Student: What is the target, and where does the binder sit?

Tutor: It is a Rieske domain-containing protein from Imperialibacter. The site is a patch of strands and neighbouring loops, which a 71-residue helical minibinder meets mainly through its first and fourth helices. All structures and outcomes here are computed predictions, untested by experiment.

Student: Here is the target sequence: MIAPIQIWNRVTYPTINSIFAVGLVDMILKKFSWHLWLLIFVLGWSACAPDPSCSDIYLPYVTASFYTVNDAGVETVESVQLDSLWADDADTLLYADTTLSIYGLYVNPEAASTTYHFCLNDTCNSVTFMYDRKEYLISPECGPRFRFQNLTTGFEGFYDSVIVNKPELTLLGEVNVKIYR

And here is the starting binder: QYSFKELQKLQKNPKYQEKLKEKLKEFFDEIKEEAKNIDNISKIAEILRDKGFSQIEQVATINILMEKVKQ

Predicted structure:
């Protein structure tokens, strides 16, 4: 059984459409080639500055929370009123007339320690934050970054204790320091 | 990179705080439940980072939230 298509080979092809199709494609490709060059050039500019994973969670920043412990040994977060809060190395007060249960405090990134004074009614408690500055290489593109860790504390005044809960100075996880008063 | 004086200035700058409060309004409903429990500092910071807040902006916004939520 022979297919009828092979009998007539008068090739029903649209010659004009074939010529127009080739010419139109060639013209479109030529115009798009120039635009593709511009697009590649623009993408090259954007791709030359890829967003690296240089983000870092480390800052010279300490969170300190206040607690009380009742006679049964139960810890309770406490809001503490202060009429002033300031650091030895700072030019001005950080806070005046504030009541918070957690205080977010920058530490001096150019020193090994920072002392803050928590004052109410002429009574001041001071807390000294001591930390190590370490250089880390995130990647060759990002270069070295500084991280602050190995937090320790000392205090002067009437607080019962000041406990380091998280010794890394990061924005992740729990508060760095618990102050029991 | 940042001096202690620069960090203190940023933390206290009222223009900077107003800018952050305006950015915060756009998605306050997303974080208000997390902000009620200040133990969620890292989760708040993660949300702010996903919204394009820089590390300094995250700290400053967290300080604003801590002042509004007494705990």
């Amino acid at each position: 059984m022979i297919a009828p298509i092979q009998i007539w080979n008068r090739v029903t092809y649209p010659t004009i459409n074939s010529i127009f199709a080739v010419g139109l494609v060639d013209m479109i490709l030529k115009k798009f080639s120039w635009h593709l060059w511009l697009l590649i050039f623009v993408l090259g500019w954007s791709a030359c500055a890829p967003d690296p994973s240089c983000s870092d969670i480390y800052l010279p920043y300490v969170t300190a929370s206040f607690y009380t412990v009742n006679d049964a040994g139960v810890e309770t977060v406490e809001s503490v009123q202060l009429d002033s809060l300031w650091a030895d190395d700072a030019d001005t007060l950080l806070y005046a007339d504030t009541t918070l249960s957690i205080y977010g405090l920058y530490v001096n990134p150019e020193a090994a320690s920072t002392t803050y004074h928590f004052c109410l009614n002429d009574t001041c408690n001071s807390v000294t934050f001591m930390y190590d500055r370490k250089e880390y290489l995130i990647s060759p593109e990002c270069g070295p970054r500084f991280r602050f860790q190995n937090l320790t504390t000392g205090f002067e005044g009437f607080y019962d204790s000041v406990i380091v809960n998280k010794p890394e100075l990061t924005l992740l996880g729990e508060v760095n320091v618990k102050i029991y008063r | 990179q940042y001096s202690f004086k620069e960090l203190q200035k940023l933390q206290k700058n009222p223009k900077y705080q107003e800018k952050l409060k305006e950015k915060l309004k756009e998605f306050f409903d997303e974080i208000k439940e997390e902000a009620k429990n200040i133990d969620n500092i890292s989760k708040i910071a993660e949300i702010l980072r996903d919204k394009g807040f820089s590390q300094i902006e995250q700290v400053a916004t967290i300080n604003i939230l801590m002042e509004k939520v007494k705990q």

Each mutant is built on the best binder so far, the parent. I'm thinking about V59A, in helix 4. Is it worth it?

Tutor: Probably, yes. A gain in binding is predicted. The binder's valine rests against target Y61, Y106 and L171. Alanine keeps only Y61, but adds a backbone hydrogen bond with it. Binder N63 also settles against that ring and binder Q11 gains a hydrogen bond to target Y95, while binder Q55 leaves target L59. The smaller side chain may let the helix sit closer. V59A is carried forward.

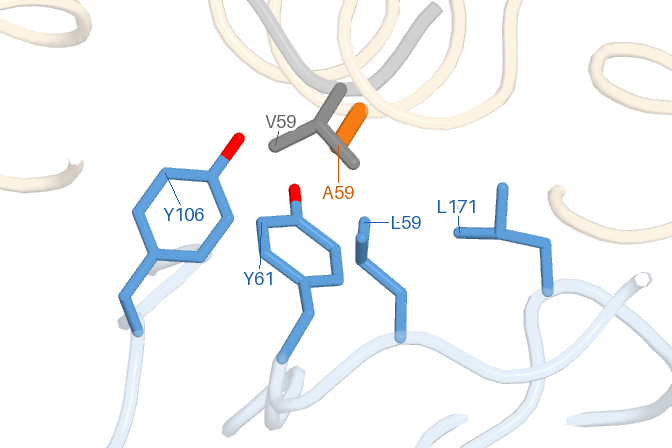
V59A, with the old side chain in gray, the new one in orange, and target L59, Y61, Y106 and L171 in blue. Throughout, dashed lines are the polar contacts of just the one model drawn; only those that persist from model to model count as bonds in the text.

Student: Should A60Y, next along helix 4, be considered a downgrade from the parent?

Tutor: Yes, a large predicted downgrade. The alanine only grazes target Y106, and tyrosine finds no stable partner. The binder shifts, separating its Q55 from target D56 and its S42 from target L172. There is probably no room for a ring in the original arrangement. The parent stays.

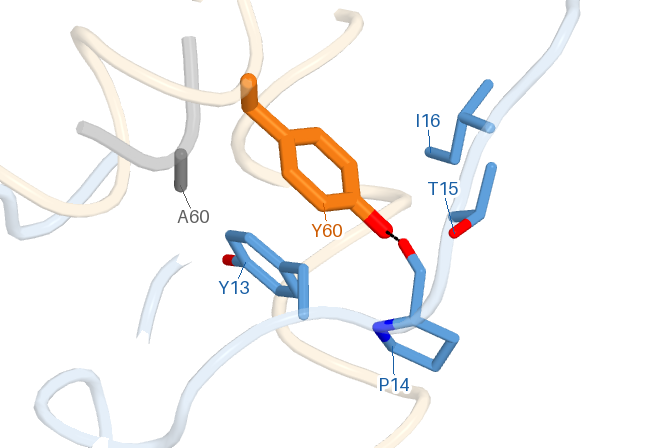
A60Y, with the old binder laid onto the new pose, near target Y13, P14, T15 and I16.

Student: Is the F4H mutant, changed in helix 1, going to bind the target worse?

Tutor: Yes, it is predicted to bind worse. Binder F4 nestles among target A87, D89, A90, Y106, V107, N108, P109 and T114. Histidine makes hydrogen bonds to target D89, Y116 and the backbone of Y106, but gives up A87, A90, P109 and T114. The new polar bonds apparently cannot repay the lost packing of a larger, nonpolar ring, so F4 stays.

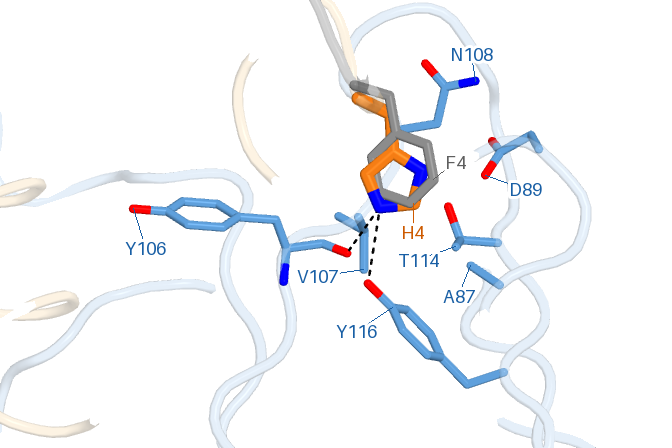
F4H among target A87, D89, Y106, V107, N108, T114 and Y116.

Student: Does Q55Y, in helix 4, compromise recognition of the target?

Tutor: Yes, recognition is expected to suffer. The glutamine lies against target D56 and I57 and hydrogen bonds to the D56 backbone. Tyrosine still touches both and reaches target S55, but loses that bond. This loop seems better served by an amide that pairs with its backbone than by extra aromatic surface. The mutation is dropped.

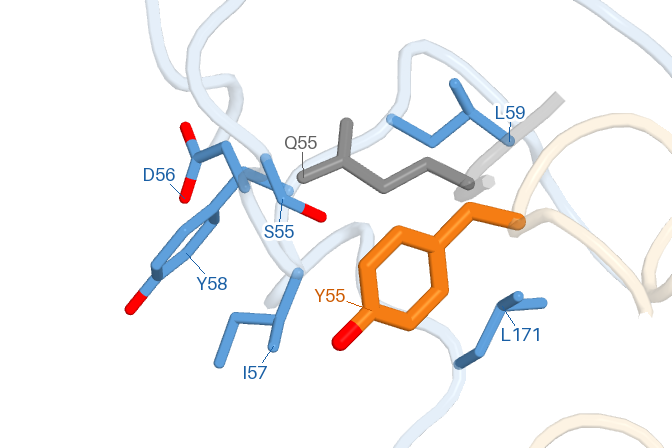
Q55Y beside target S55, D56, I57, Y58, L59 and L171.

Student: Would Q58N/A59Q/E67D, all in helix 4, disrupt binding?

Tutor: Yes, modelled binding is badly disrupted. Binder position 58 trades target L171 for L172. Binder Q59 still touches target Y61 but lacks the backbone hydrogen bond, and binder D67 stays against target L100 as the glutamate does. Renewed bulk at 59 is a plausible cause, but the mutations arrive together, so none can be singled out. The parent is unchanged.

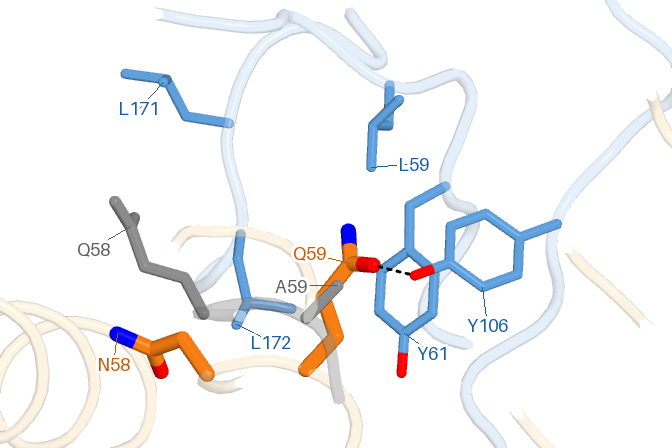
A59Q and Q58N with target L59, Y61, Y106, L171 and L172.

Student: How about Q11L, in helix 1? Is that worth making?

Tutor: Probably not; binding is predicted to fall sharply. Binder Q11 lies against target L94 and Y106 and hydrogen bonds to Y95 and the backbone of G104. The leucine mutant cannot be placed reliably on the target, so its contacts are unknown. Leucine is similar in size but has no amide, which suggests that the polar tip matters. Q11 is kept.

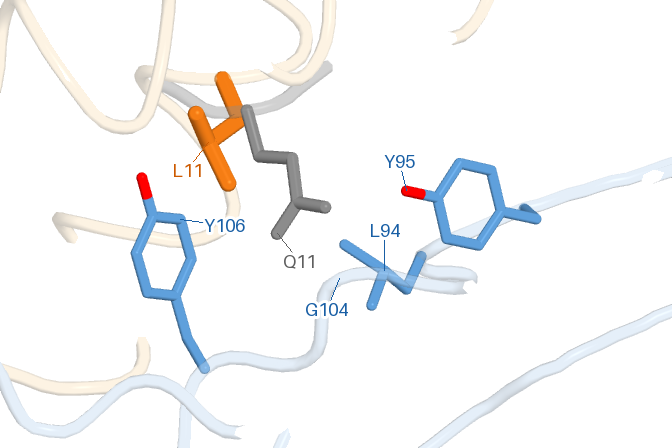
Q11L with target L94, Y95, G104 and Y106.

Student: Does Q11I count as a downgrade from the parent?

Tutor: Yes, a steep one in the predictions. Of the glutamine's partners, isoleucine retains only target Y106. The pose moves, drawing binder L7 off target P109 and bringing binder M66 against target Y95 and L100. Neither nonpolar replacement can offer a side-chain hydrogen bond to the target's G104 backbone, which may explain both results. Q11 again stays.

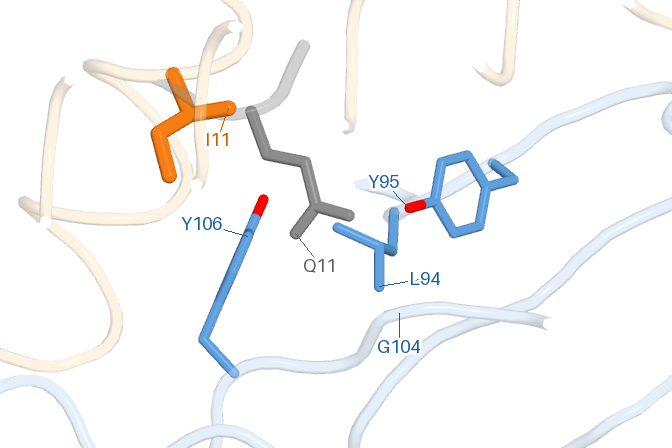
Q11I with target L94, Y95, G104 and Y106.

Student: Will Q8N, also in helix 1, bind worse?

Tutor: No, it is expected to bind about equally. Binder Q8 touches target A90 and hydrogen bonds to Y116, whereas the shorter asparagine leans on target L94. Binder Q11 loses its bond to target Y95, while binder N63 gains bonds to Y95 and the G104 backbone. The gains and losses may cancel, and Q11's bond to Y95 looks dispensable. The parent keeps Q8.

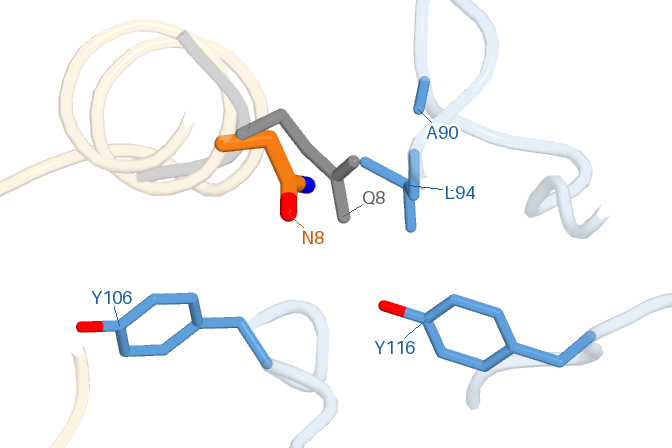
Q8N near target A90, L94, Y106 and Y116.

Student: Does A59I, in helix 4, compromise recognition?

Tutor: Yes, computed recognition is weaker. Isoleucine reaches target L59, Y106 and L171 as well as Y61, but the backbone hydrogen bond with Y61 disappears, and binder Q55 loses its hold on target D56. Like valine, it touches more than alanine and fares worse, perhaps because it props the helix away. A59 remains.

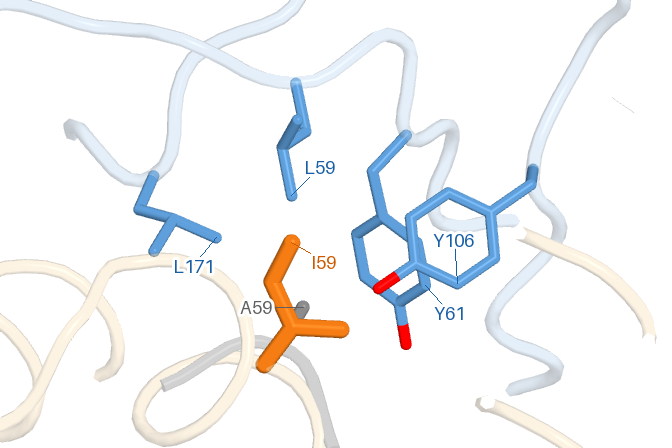
A59I against target L59, Y61, Y106 and L171.

Student: Would K19Y, in helix 2, disrupt binding to the target?

Tutor: No, predicted binding looks undisturbed. Neither lysine nor tyrosine makes lasting contact with the target, which probably explains the indifference. Binder Q55 picks up a hydrogen bond to the backbone of target I57 without evident benefit. The mutation is not adopted.

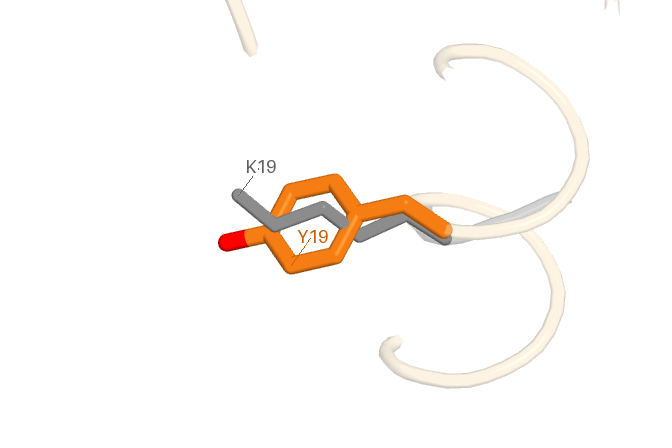
K19Y, with no target residue close enough to be drawn.

Student: I'm considering F4E, in helix 1. Is it worthwhile?

Tutor: Probably not; a large loss of binding is predicted. The mutant has no dependable pose to compare with the phenylalanine's snug fit. Glutamate would put a negative charge in a partly nonpolar pocket beside target D89, so lost packing and repulsion are both plausible causes. The parent stands.

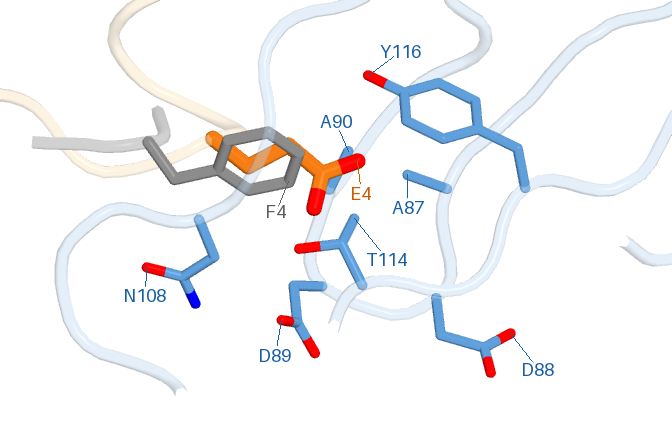
F4E laid onto the earlier design's pose, with target A87, D88, D89, A90, N108, T114 and Y116.

Student: Should I regard I56L, in helix 4, as a downgrade?

Tutor: No, it is a predicted upgrade. Isoleucine touches target L59, and leucine keeps that contact while reaching target Y106. Binder Q55 gains a hydrogen bond to the backbone of target Y58, and binder N63 gains one to that of target G104. Moving the branch point farther from the helix seems to fit this nonpolar patch better at the same size. I56L joins V59A in the parent.

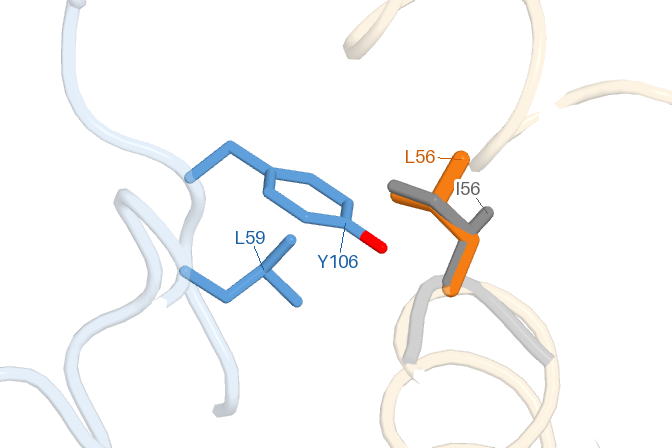
I56L with target L59 and Y106.

Student: Is Q17R/E26D/I41L going to bind the target worse?

Tutor: No, better, according to the predictions. Binder positions 17 and 26, in helix 2, have no persistent target contact before or after. In helix 3, L41 keeps the isoleucine's contact with target T63 and adds V175. Elsewhere, binder Q55 meets target L171 and binder E67 meets target Y95. The added nonpolar packing makes I41L a tempting explanation, but no mutant isolates it. All three mutations are carried forward.

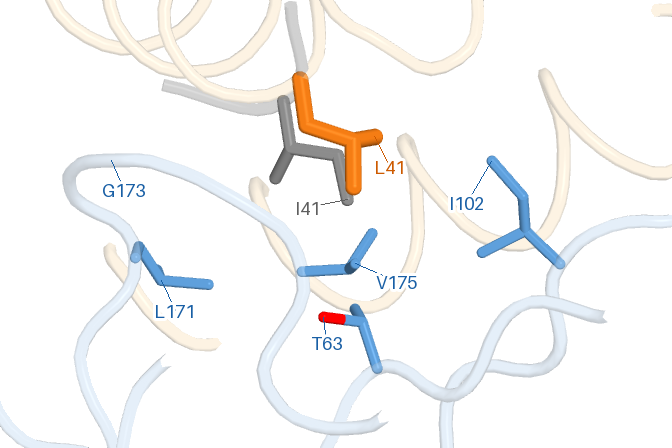
I41L near target T63, I102, L171, G173 and V175.

Student: Does Q1K/A59T/E67I compromise recognition of the target?

Tutor: Yes, severely, in the predictions. In the parent, Q1 at the binder's tip just brushes target R145. In helix 4, A59 has its backbone bond with target Y61, and E67 hydrogen bonds to target Y95 while lying against it and L100. The mutant has no trustworthy pose. Threonine restores a valine-like branch at 59 and isoleucine removes the polar group at 67, but the blame cannot be apportioned. None is kept.

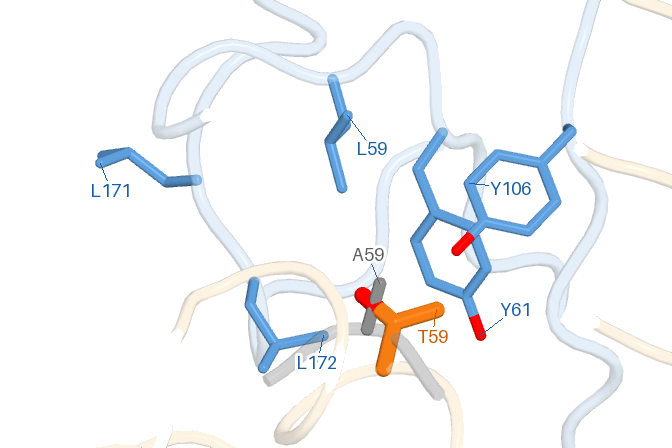
A59T with target L59, Y61, Y106, L171 and L172.

Student: Would F4E/N13S/S42E disrupt binding?

Tutor: Yes, heavy disruption is expected. In the parent, F4 fills its pocket, loop residue N13 has no regular target partner, and S42 in helix 3 touches target G173. The mutant cannot be positioned with confidence. F4E alone is very damaging in an earlier parent and may suffice here, so this says little about the other two. The parent is retained.

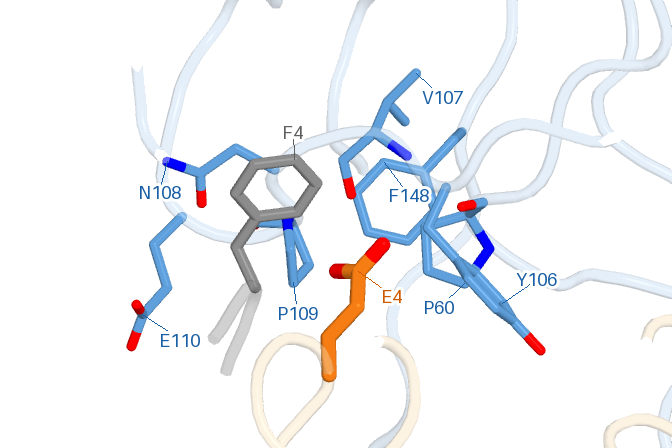
F4E in the combined mutant, laid onto the earlier design's pose, with target P60, Y106, V107, N108, P109, E110 and F148.

Student: Which design comes out best overall?

Tutor: The one carrying Q17R/E26D/I41L/I56L/V59A. It is predicted to bind far better than the starting binder, and its interface is modelled with confidence.

Its sequence is: QYSFKELQKLQKNPKYREKLKEKLKDFFDEIKEEAKNIDNLSKIAEILRDKGFSQLEQAATINILMEKVKQ

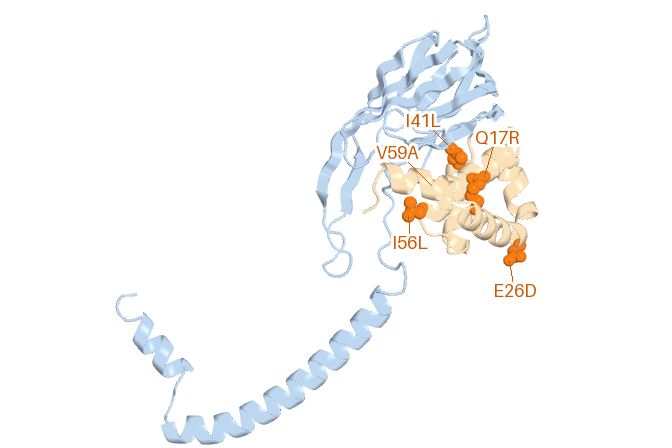
The final complex, with the target in pale blue, the binder in pale orange and the side chains that differ from the start as orange spheres.

Student: So what does this target want from a binder?

Tutor: On binder helix 1, the predictions favor phenylalanine at 4, in the pocket around target A87, Y106 and P109, and glutamine at 11, bonding to the backbone of target G104. Binder K5 forms a salt bridge with target D91, though no mutant tests it.

On helix 4, they favor glutamine at 55 for the backbone of target D56, leucine at 56 against target L59 and Y106, and small alanines at 59 and 60. Binder N63 and E67 supply hydrogen bonds to target Y61 and Y95 respectively, and L41 in helix 3 reaches target V175, although their individual worth is unresolved. Asparagine at binder position 8 or tyrosine at 19 makes little difference.

The predictions argue against a polar or charged residue at binder position 4, a nonpolar one at 11, tyrosine at 55 or 60, and added bulk at 59. A side chain that touches more of this target seems to help only when the nearby backbone hydrogen bonds survive.